A protein surface that combines nonpolar helical side chains with an exposed strand poses a double problem: a binder must cover the first closely while supplying backbone hydrogen bonds to the second. The site here, on a Bacillus ribosomal-protein-serine acetyltransferase, was of this kind, and the binder was a nanobody, numbered sequentially along its chain. Every structure and binding effect described here was computed, not measured.

Target, possibly a single domain of the enzyme: MTFQHRIGNIGYWIGEDAQGQGIVTKTVKCMTFAFAPEVDGFEIFCPVGHVRSERVAMKAGFQLDPNYQPKPAAAFLLKRYIRKLNH

Starting nanobody: QVQLVESGGGLVQPGGSLRLSCAASGFTISTSLMGWFRQDPGKEREFVAALATGVGVWAYADSVKGRFTISRDNAKNTLYLQMNNPKPEDTAVYYCARYVPSDTRGVVSVKTYWGQGTQVTVSS

Folding the sequences together gives this model.
Amino acid sequence: MTFQHRIGNIGYWIGEDAQGQGIVTKTVKCMTFAFAPEVDGFEIFCPVGHVRSERVAMKAGFQLDPNYQPKPAAAFLLKRYIRKLNH
Amino acid sequence: QVQLVESGGGLVQPGGSLRLSCAASGFTISTSLMGWFRQDPGKEREFVAALATGVGVWAYADSVKGRFTISRDNAKNTLYLQMNNPKPEDTAVYYCARYVPSDTRGVVSVKTYWGQGTQVTVSS
């Protein structure tokens, strides 16, 4: 067992309108701010091609993880967005 | 006055289940950022799960994802943590929390309200 990173896994639903996307982005930012002392970083998994979910992640300060390899058993391909914290 | 009262802790066997409750008063959880945290004596408090009720945003610590589920009952103004397949390393005091973020002219601050905690012990 490795005592390594404490990572917060964030999920969300996005409504079809622009207000839903903006509220979700603001909420993700608030969560990351509020929980930063308790974790080493955060991650968001977005389905490939889900532009709205990826836009939320990018606007919340997450970056695409170029080294993430999708799980073979997943029902669909995912991208991993990460935000590391400097502690 | 804002109050958070946790209950439902106790002794549970590995592979069993336990549901924690957090009765909230003095505010409405349906529009709040709520969370569960845990702490062993002498260690830093650890994030477990969070829910922004009414917005459809949630978060889980990687160590509990797929085993624990955060939820709420708005009519009872109560937050829950369903603990499935607990492990000995899940032994801790579990705290309910409410986060009240504020953004005044670009200055972000957060006031946090904590419950008193409830002990969960997972037998080996």

In the starting model, the nanobody's CDR2 and adjoining framework ran along target residues I7 to W13, while all three CDRs and part of the framework covered the helical surface from I23 to E38. Each variant carried one nanobody mutation and was compared with the reference, the best design up to that point.

Y99Q replaced a CDR3 tyrosine that rested against target A34 and F35. The computed binding call was a loss. Glutamine kept both contacts and added a hydrogen bond to the target's A34 backbone, with small contact shifts elsewhere. That neutral bond probably did not repay the loss of the ring.

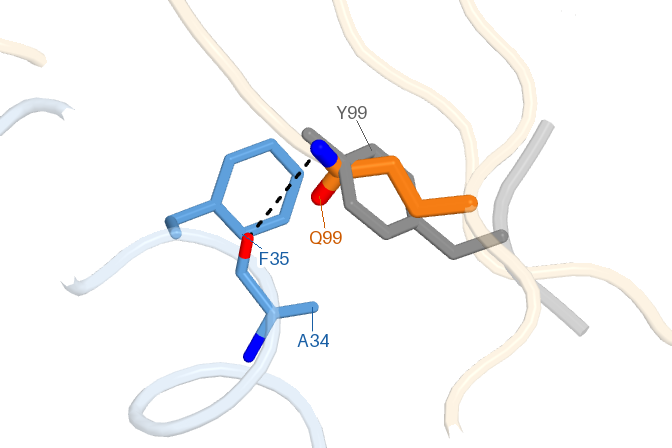
Y99Q beside target A34 and F35, with the old side chain gray, the new one orange and target residues blue. Each close-up shows one of several predicted models, with close polar atoms joined by dashes; only those that persist from model to model count as bonds in the text.

L33P altered a CDR1 leucine lying against target M31 and F35. Modelled with the target, this variant was seemingly a far weaker binder. No reliable pose emerged. Proline has less reach and lacks a backbone NH, so it may have disturbed both the packing and the nanobody's own fold.

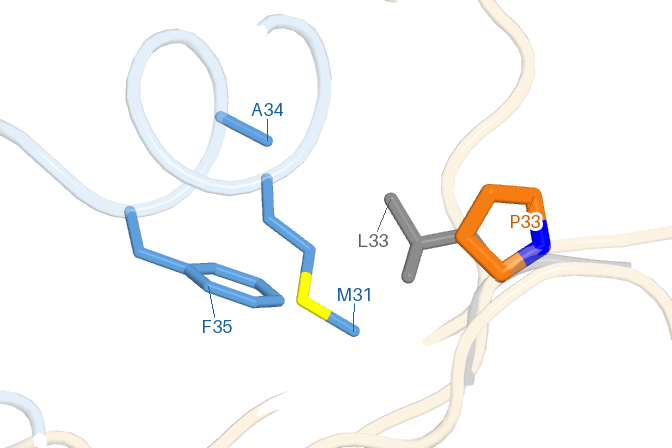
L33P laid onto the earlier design's pose, with target M31, A34 and F35.

V108L lengthened a CDR3 valine that touched target F33. Incorporating it was predicted to boost affinity, and it became the reference. Leucine kept F33 and also reached target C30, suggesting that a longer nonpolar side chain covered this helix better.

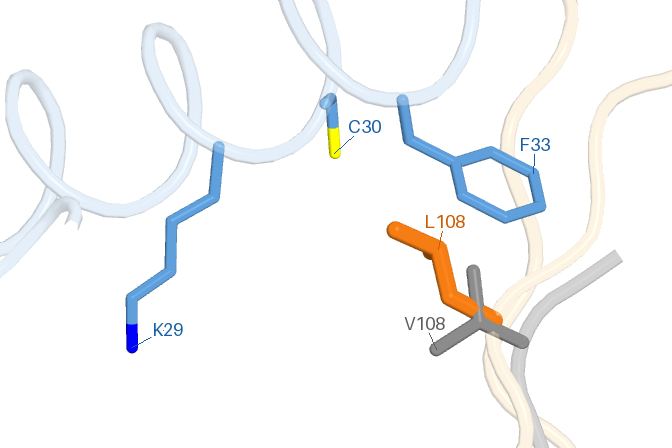
V108L with target K29, C30 and F33.

W58T replaced a CDR2 tryptophan that packed against target G11 and Y12 and formed a backbone hydrogen bond with G11. The predicted call was a large loss. The complex could not be modelled with confidence. Target glycine leaves space over the strand, which a broad ring probably covered much better than threonine could.

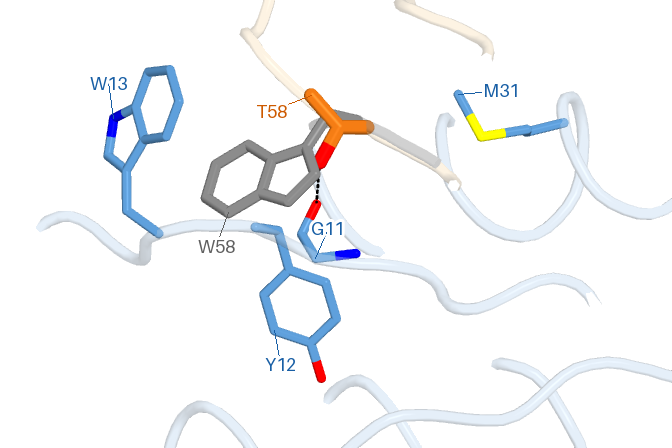
W58T with target G11, Y12, W13 and M31.

A52E changed a CDR2 alanine that only grazed target T27 and M31. In the model, the variant appeared to bind far more weakly. It found no dependable pose, perhaps because glutamate brought bulk and an unpaired charge into a tight, largely nonpolar space.

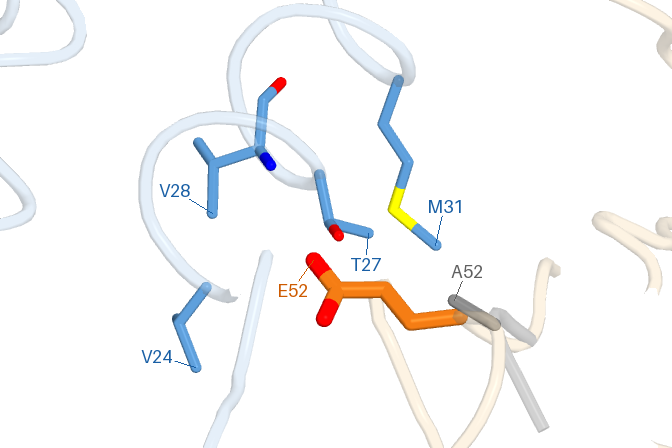
A52E laid onto the earlier design's pose, with target V24, T27, V28 and M31.

A59S added a hydroxyl to a CDR2 alanine that sat against target I10. This was predicted to reduce affinity sharply. The binding arrangement became uncertain. A buried hydroxyl needs a hydrogen-bond partner to replace water, and an isoleucine side chain offers none, which may explain so large a cost.

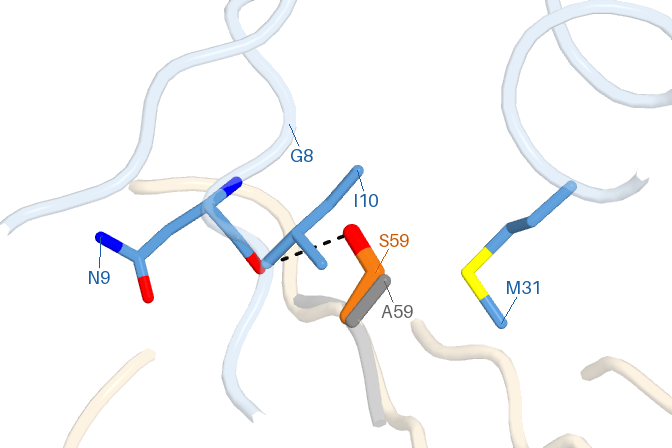
A59S with target G8, N9, I10 and M31.

P101D replaced a CDR3 proline in contact with target C30. The computed call was a loss. Aspartate still touched C30, so the likely problem was the nature of the contact: a charged group now lay against a fairly nonpolar patch.

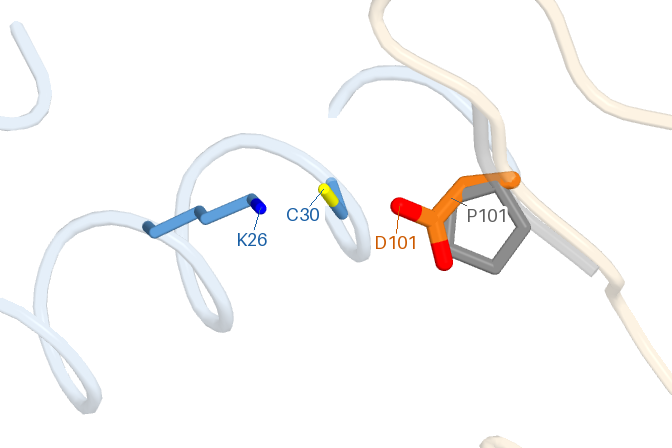
P101D with target K26 and C30.

S109L enlarged a CDR3 serine that just brushed target F33. The modelled variant seemed a weaker binder. Leucine made no more contact than serine had, so the added nonpolar surface apparently bought nothing, though the contacts did not explain the decline.

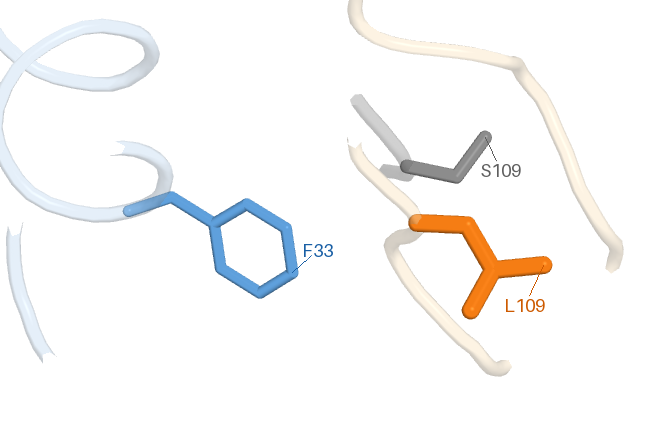
S109L with target F33.

V57G removed a CDR2 side chain nestled among target V24, T27 and M31. Incorporating it was predicted to cut affinity severely. No convincing pose remained. Glycine presumably left a cavity and loosened the segment that paired with the target strand.

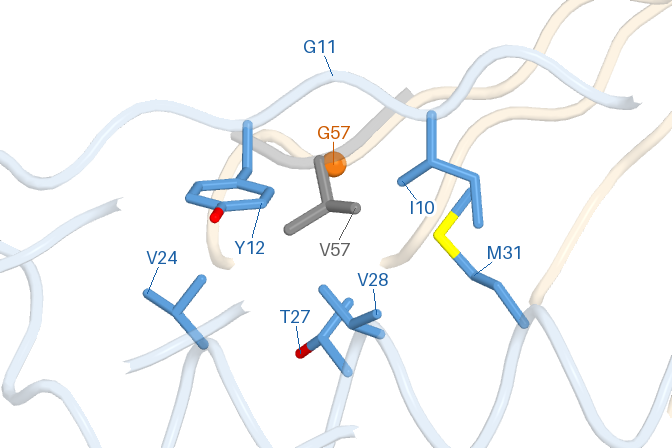
V57G with target I10 to Y12, V24, T27, V28 and M31.

A52V enlarged the alanine that lay at the edge of target T27 and M31. The predicted call was a loss. Valine packed against T27, but nanobody D62 lost contact with target I7. Since even an uncharged replacement fared worse, the position probably had little room to spare.

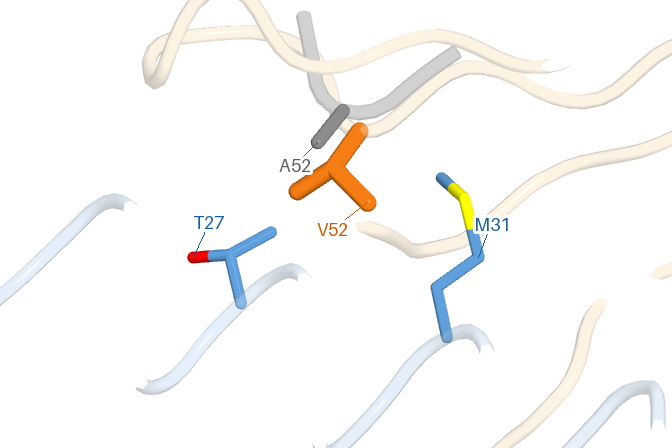
A52V with target T27 and M31.

V57I added one carbon to the valine held by target V24, T27 and M31. Modelled in the complex, it looked a far weaker binder. Isoleucine kept those neighbours and added target Y12 and V28, but nanobody V55 came away from target I23 and V24, and nanobody G56 lost its backbone hydrogen bond to target W13. The extra bulk seemingly pried the loop loose, so a residue could gain contacts while the interface suffered.

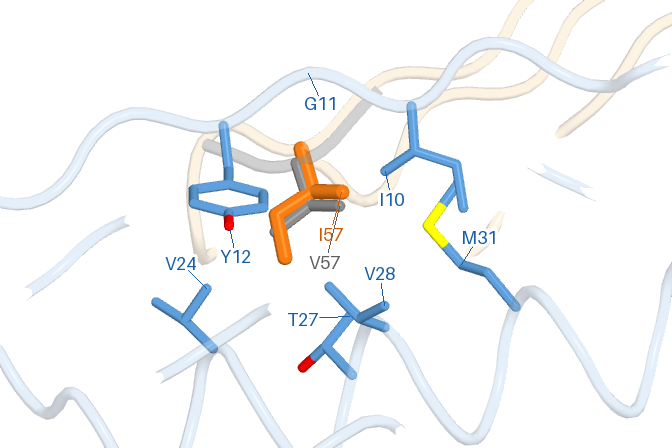
V57I with target I10 to Y12, V24, T27, V28 and M31.

P101V exchanged the proline against target C30 for another nonpolar residue. It was predicted to raise affinity and became the reference, joining V108L. Valine still touched C30, while nanobody E44 lost its salt bridge to target R6 and nanobody D62 its packing against target I7. These contacts did not explain the gain, although valine may have fitted the patch better or relaxed the loop.

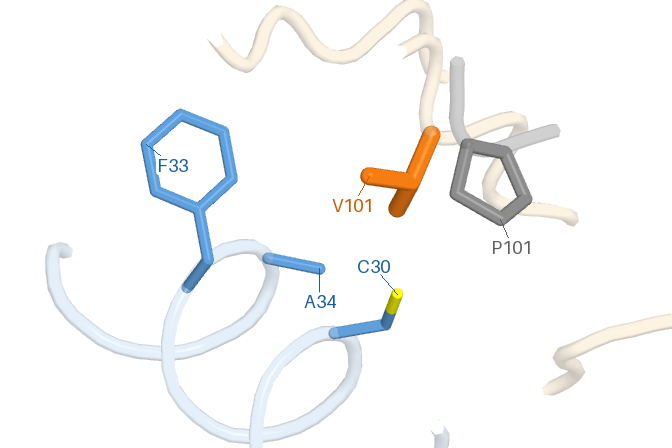
P101V with target C30, F33 and A34.

L108V reverted the CDR3 leucine, which by then packed only against target F33. The computed call was a loss. Valine kept F33, and nanobody V110 picked up target A34. Leucine was thus favored in both backgrounds, perhaps through fuller coverage of F33 rather than the C30 contact alone.

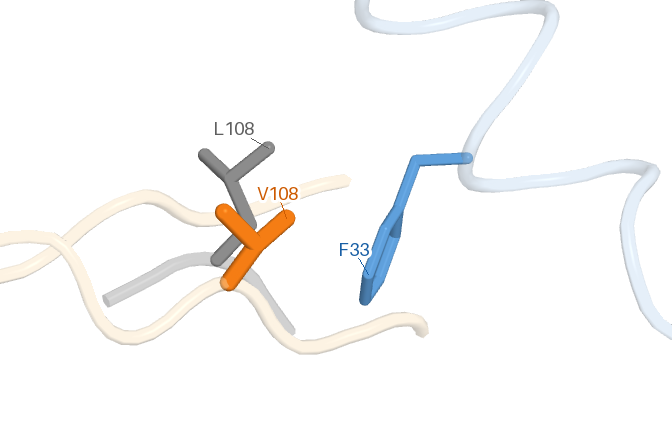
L108V with target F33.

V55P changed a CDR2 valine touching target I23, V24 and T27. The variant was seemingly a weaker binder in the model. Proline held no consistent contact with the target, possibly because its ring constrained the loop and withdrew the side chain from the helix.

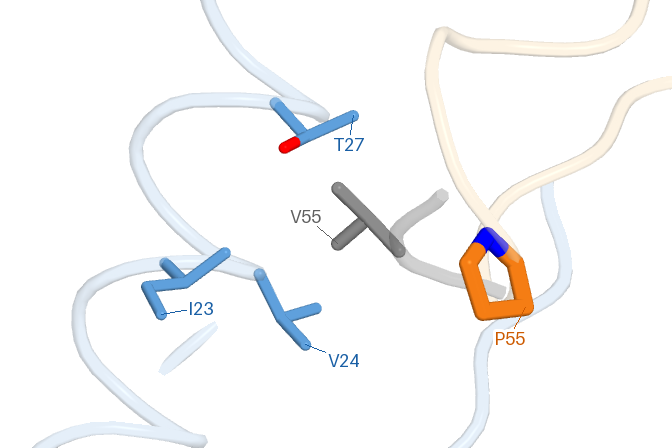
V55P with target I23, V24 and T27.

V57Y put an aromatic ring in place of the valine, which now contacted target Y12, T27 and M31. This was predicted to lower affinity greatly. The model gave no trustworthy pose. With glycine and isoleucine also costly, the pocket appeared closely matched to valine.

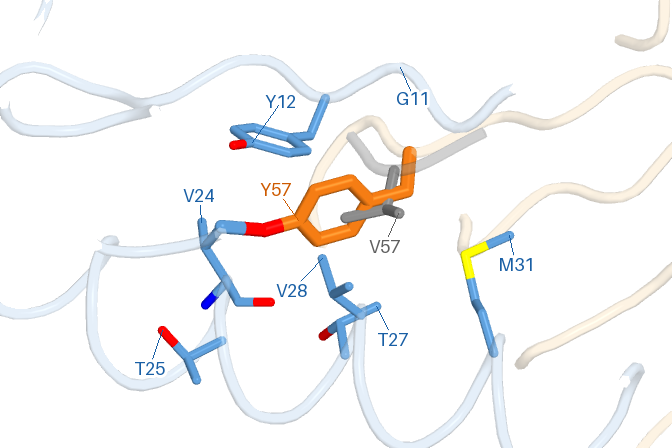
V57Y with target G11, Y12, V24, T25, T27, V28 and M31.

W58V replaced the tryptophan that covered target G11 and Y12 and bonded to the G11 backbone. The predicted call was a large loss. Valine kept the bond and the packing at G11 but lost Y12, and the backbone bond from nanobody G56 to target W13 disappeared. Valine and threonine both suit strands, so the missing ring was probably what mattered.

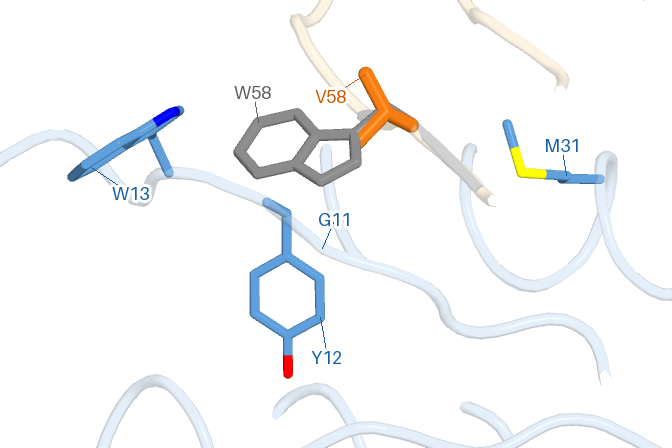
W58V with target G11, Y12, W13 and M31.

L33E substituted glutamate for the leucine against target M31 and F35. As modelled, it appeared a much weaker binder. No credible pose was found, most likely because a carboxylate would have to shed water between two nonpolar side chains.

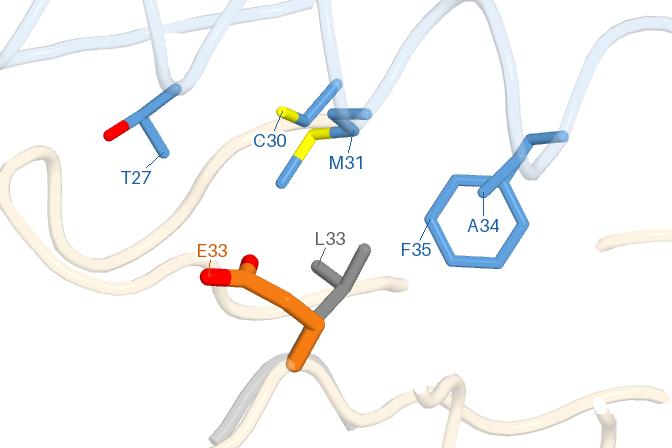
L33E laid onto the earlier design's pose, with target T27, C30, M31, A34 and F35.

V55R replaced the valine on target I23, V24 and T27 with arginine. Incorporating it was predicted to reduce affinity steeply. The complex had no well-defined pose. A long, charged side chain presumably could not match valine's compact fit on this mostly nonpolar patch.

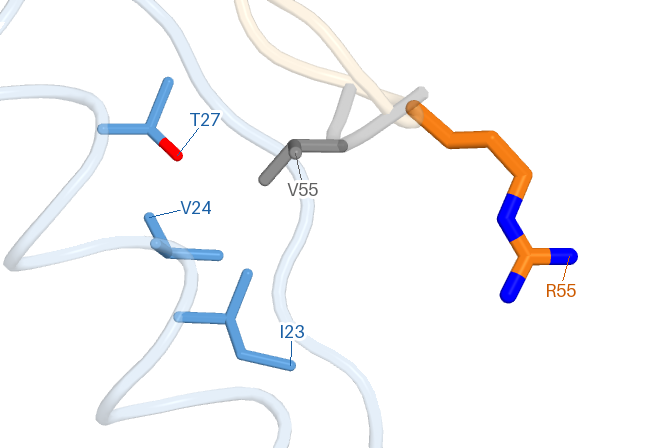
V55R laid onto the earlier design's pose, with target I23, V24 and T27.

Y99K put lysine in place of the tyrosine against target A34 and F35. The computed call was a gain, and the variant became the reference. Lysine kept both contacts, hydrogen-bonded to the target's A34 backbone and formed a salt bridge with target E38. Elsewhere, nanobody L33 reached target C30, nanobody V101 reached target A34 and the nanobody's E44 regained its bridge to target R6, while nanobody D62 lost its backbone bond to target I7. Glutamine had made the same A34 bond without benefit, so the charge pairing was the likeliest source of the gain.

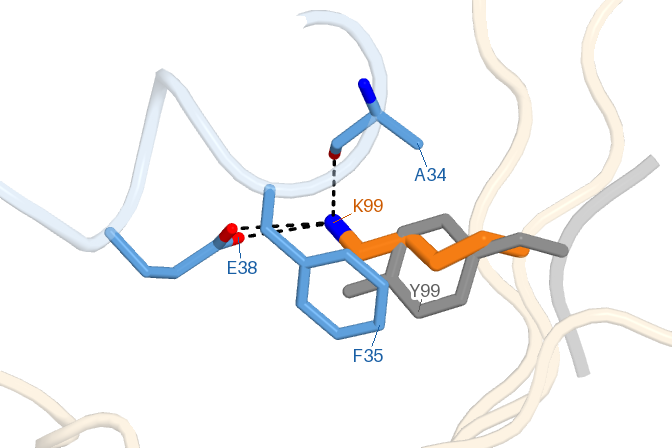
Y99K with target A34, F35 and E38.

The best design overall carried Y99K+P101V+V108L, all in CDR3. Its interface was modelled with confidence, and it was predicted to bind far better than the starting nanobody.

Final nanobody: QVQLVESGGGLVQPGGSLRLSCAASGFTISTSLMGWFRQDPGKEREFVAALATGVGVWAYADSVKGRFTISRDNAKNTLYLQMNNPKPEDTAVYYCARKVVSDTRGVLSVKTYWGQGTQVTVSS

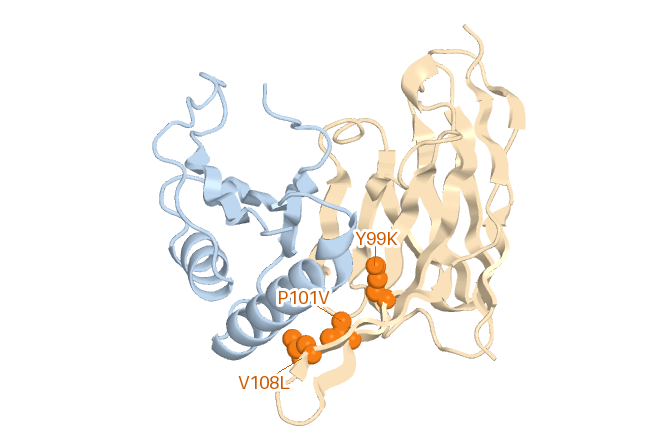
The final complex, with the target pale blue, the nanobody pale orange and the side chains that differ from the start as orange spheres.

Taken together, the predictions favored a binder that paired its backbone with the target strand, nanobody G56, W58 and Y60 bonding to target W13, G11 and N9. The side chains there needed a close fit: a broad ring at nanobody position 58, valine at 57 between strand and helix, a compact nonpolar residue at 55, and alanine at 52 and 59.

On the helical surface, the predictions favored nonpolar cover, with nanobody L33 over target M31 and F35, V101 at target C30 and L108 on target F33. Nanobody F37, F47, A50 and V110 also covered this surface but were never varied. The one introduced charge that helped was lysine at nanobody position 99, where target E38 offered a partner. The changes to avoid were charged or polar groups against nonpolar patches, proline at nanobody 33 or 55, small replacements for W58, and extra bulk at 52, 57 or 109, especially where it cost a backbone hydrogen bond to the strand.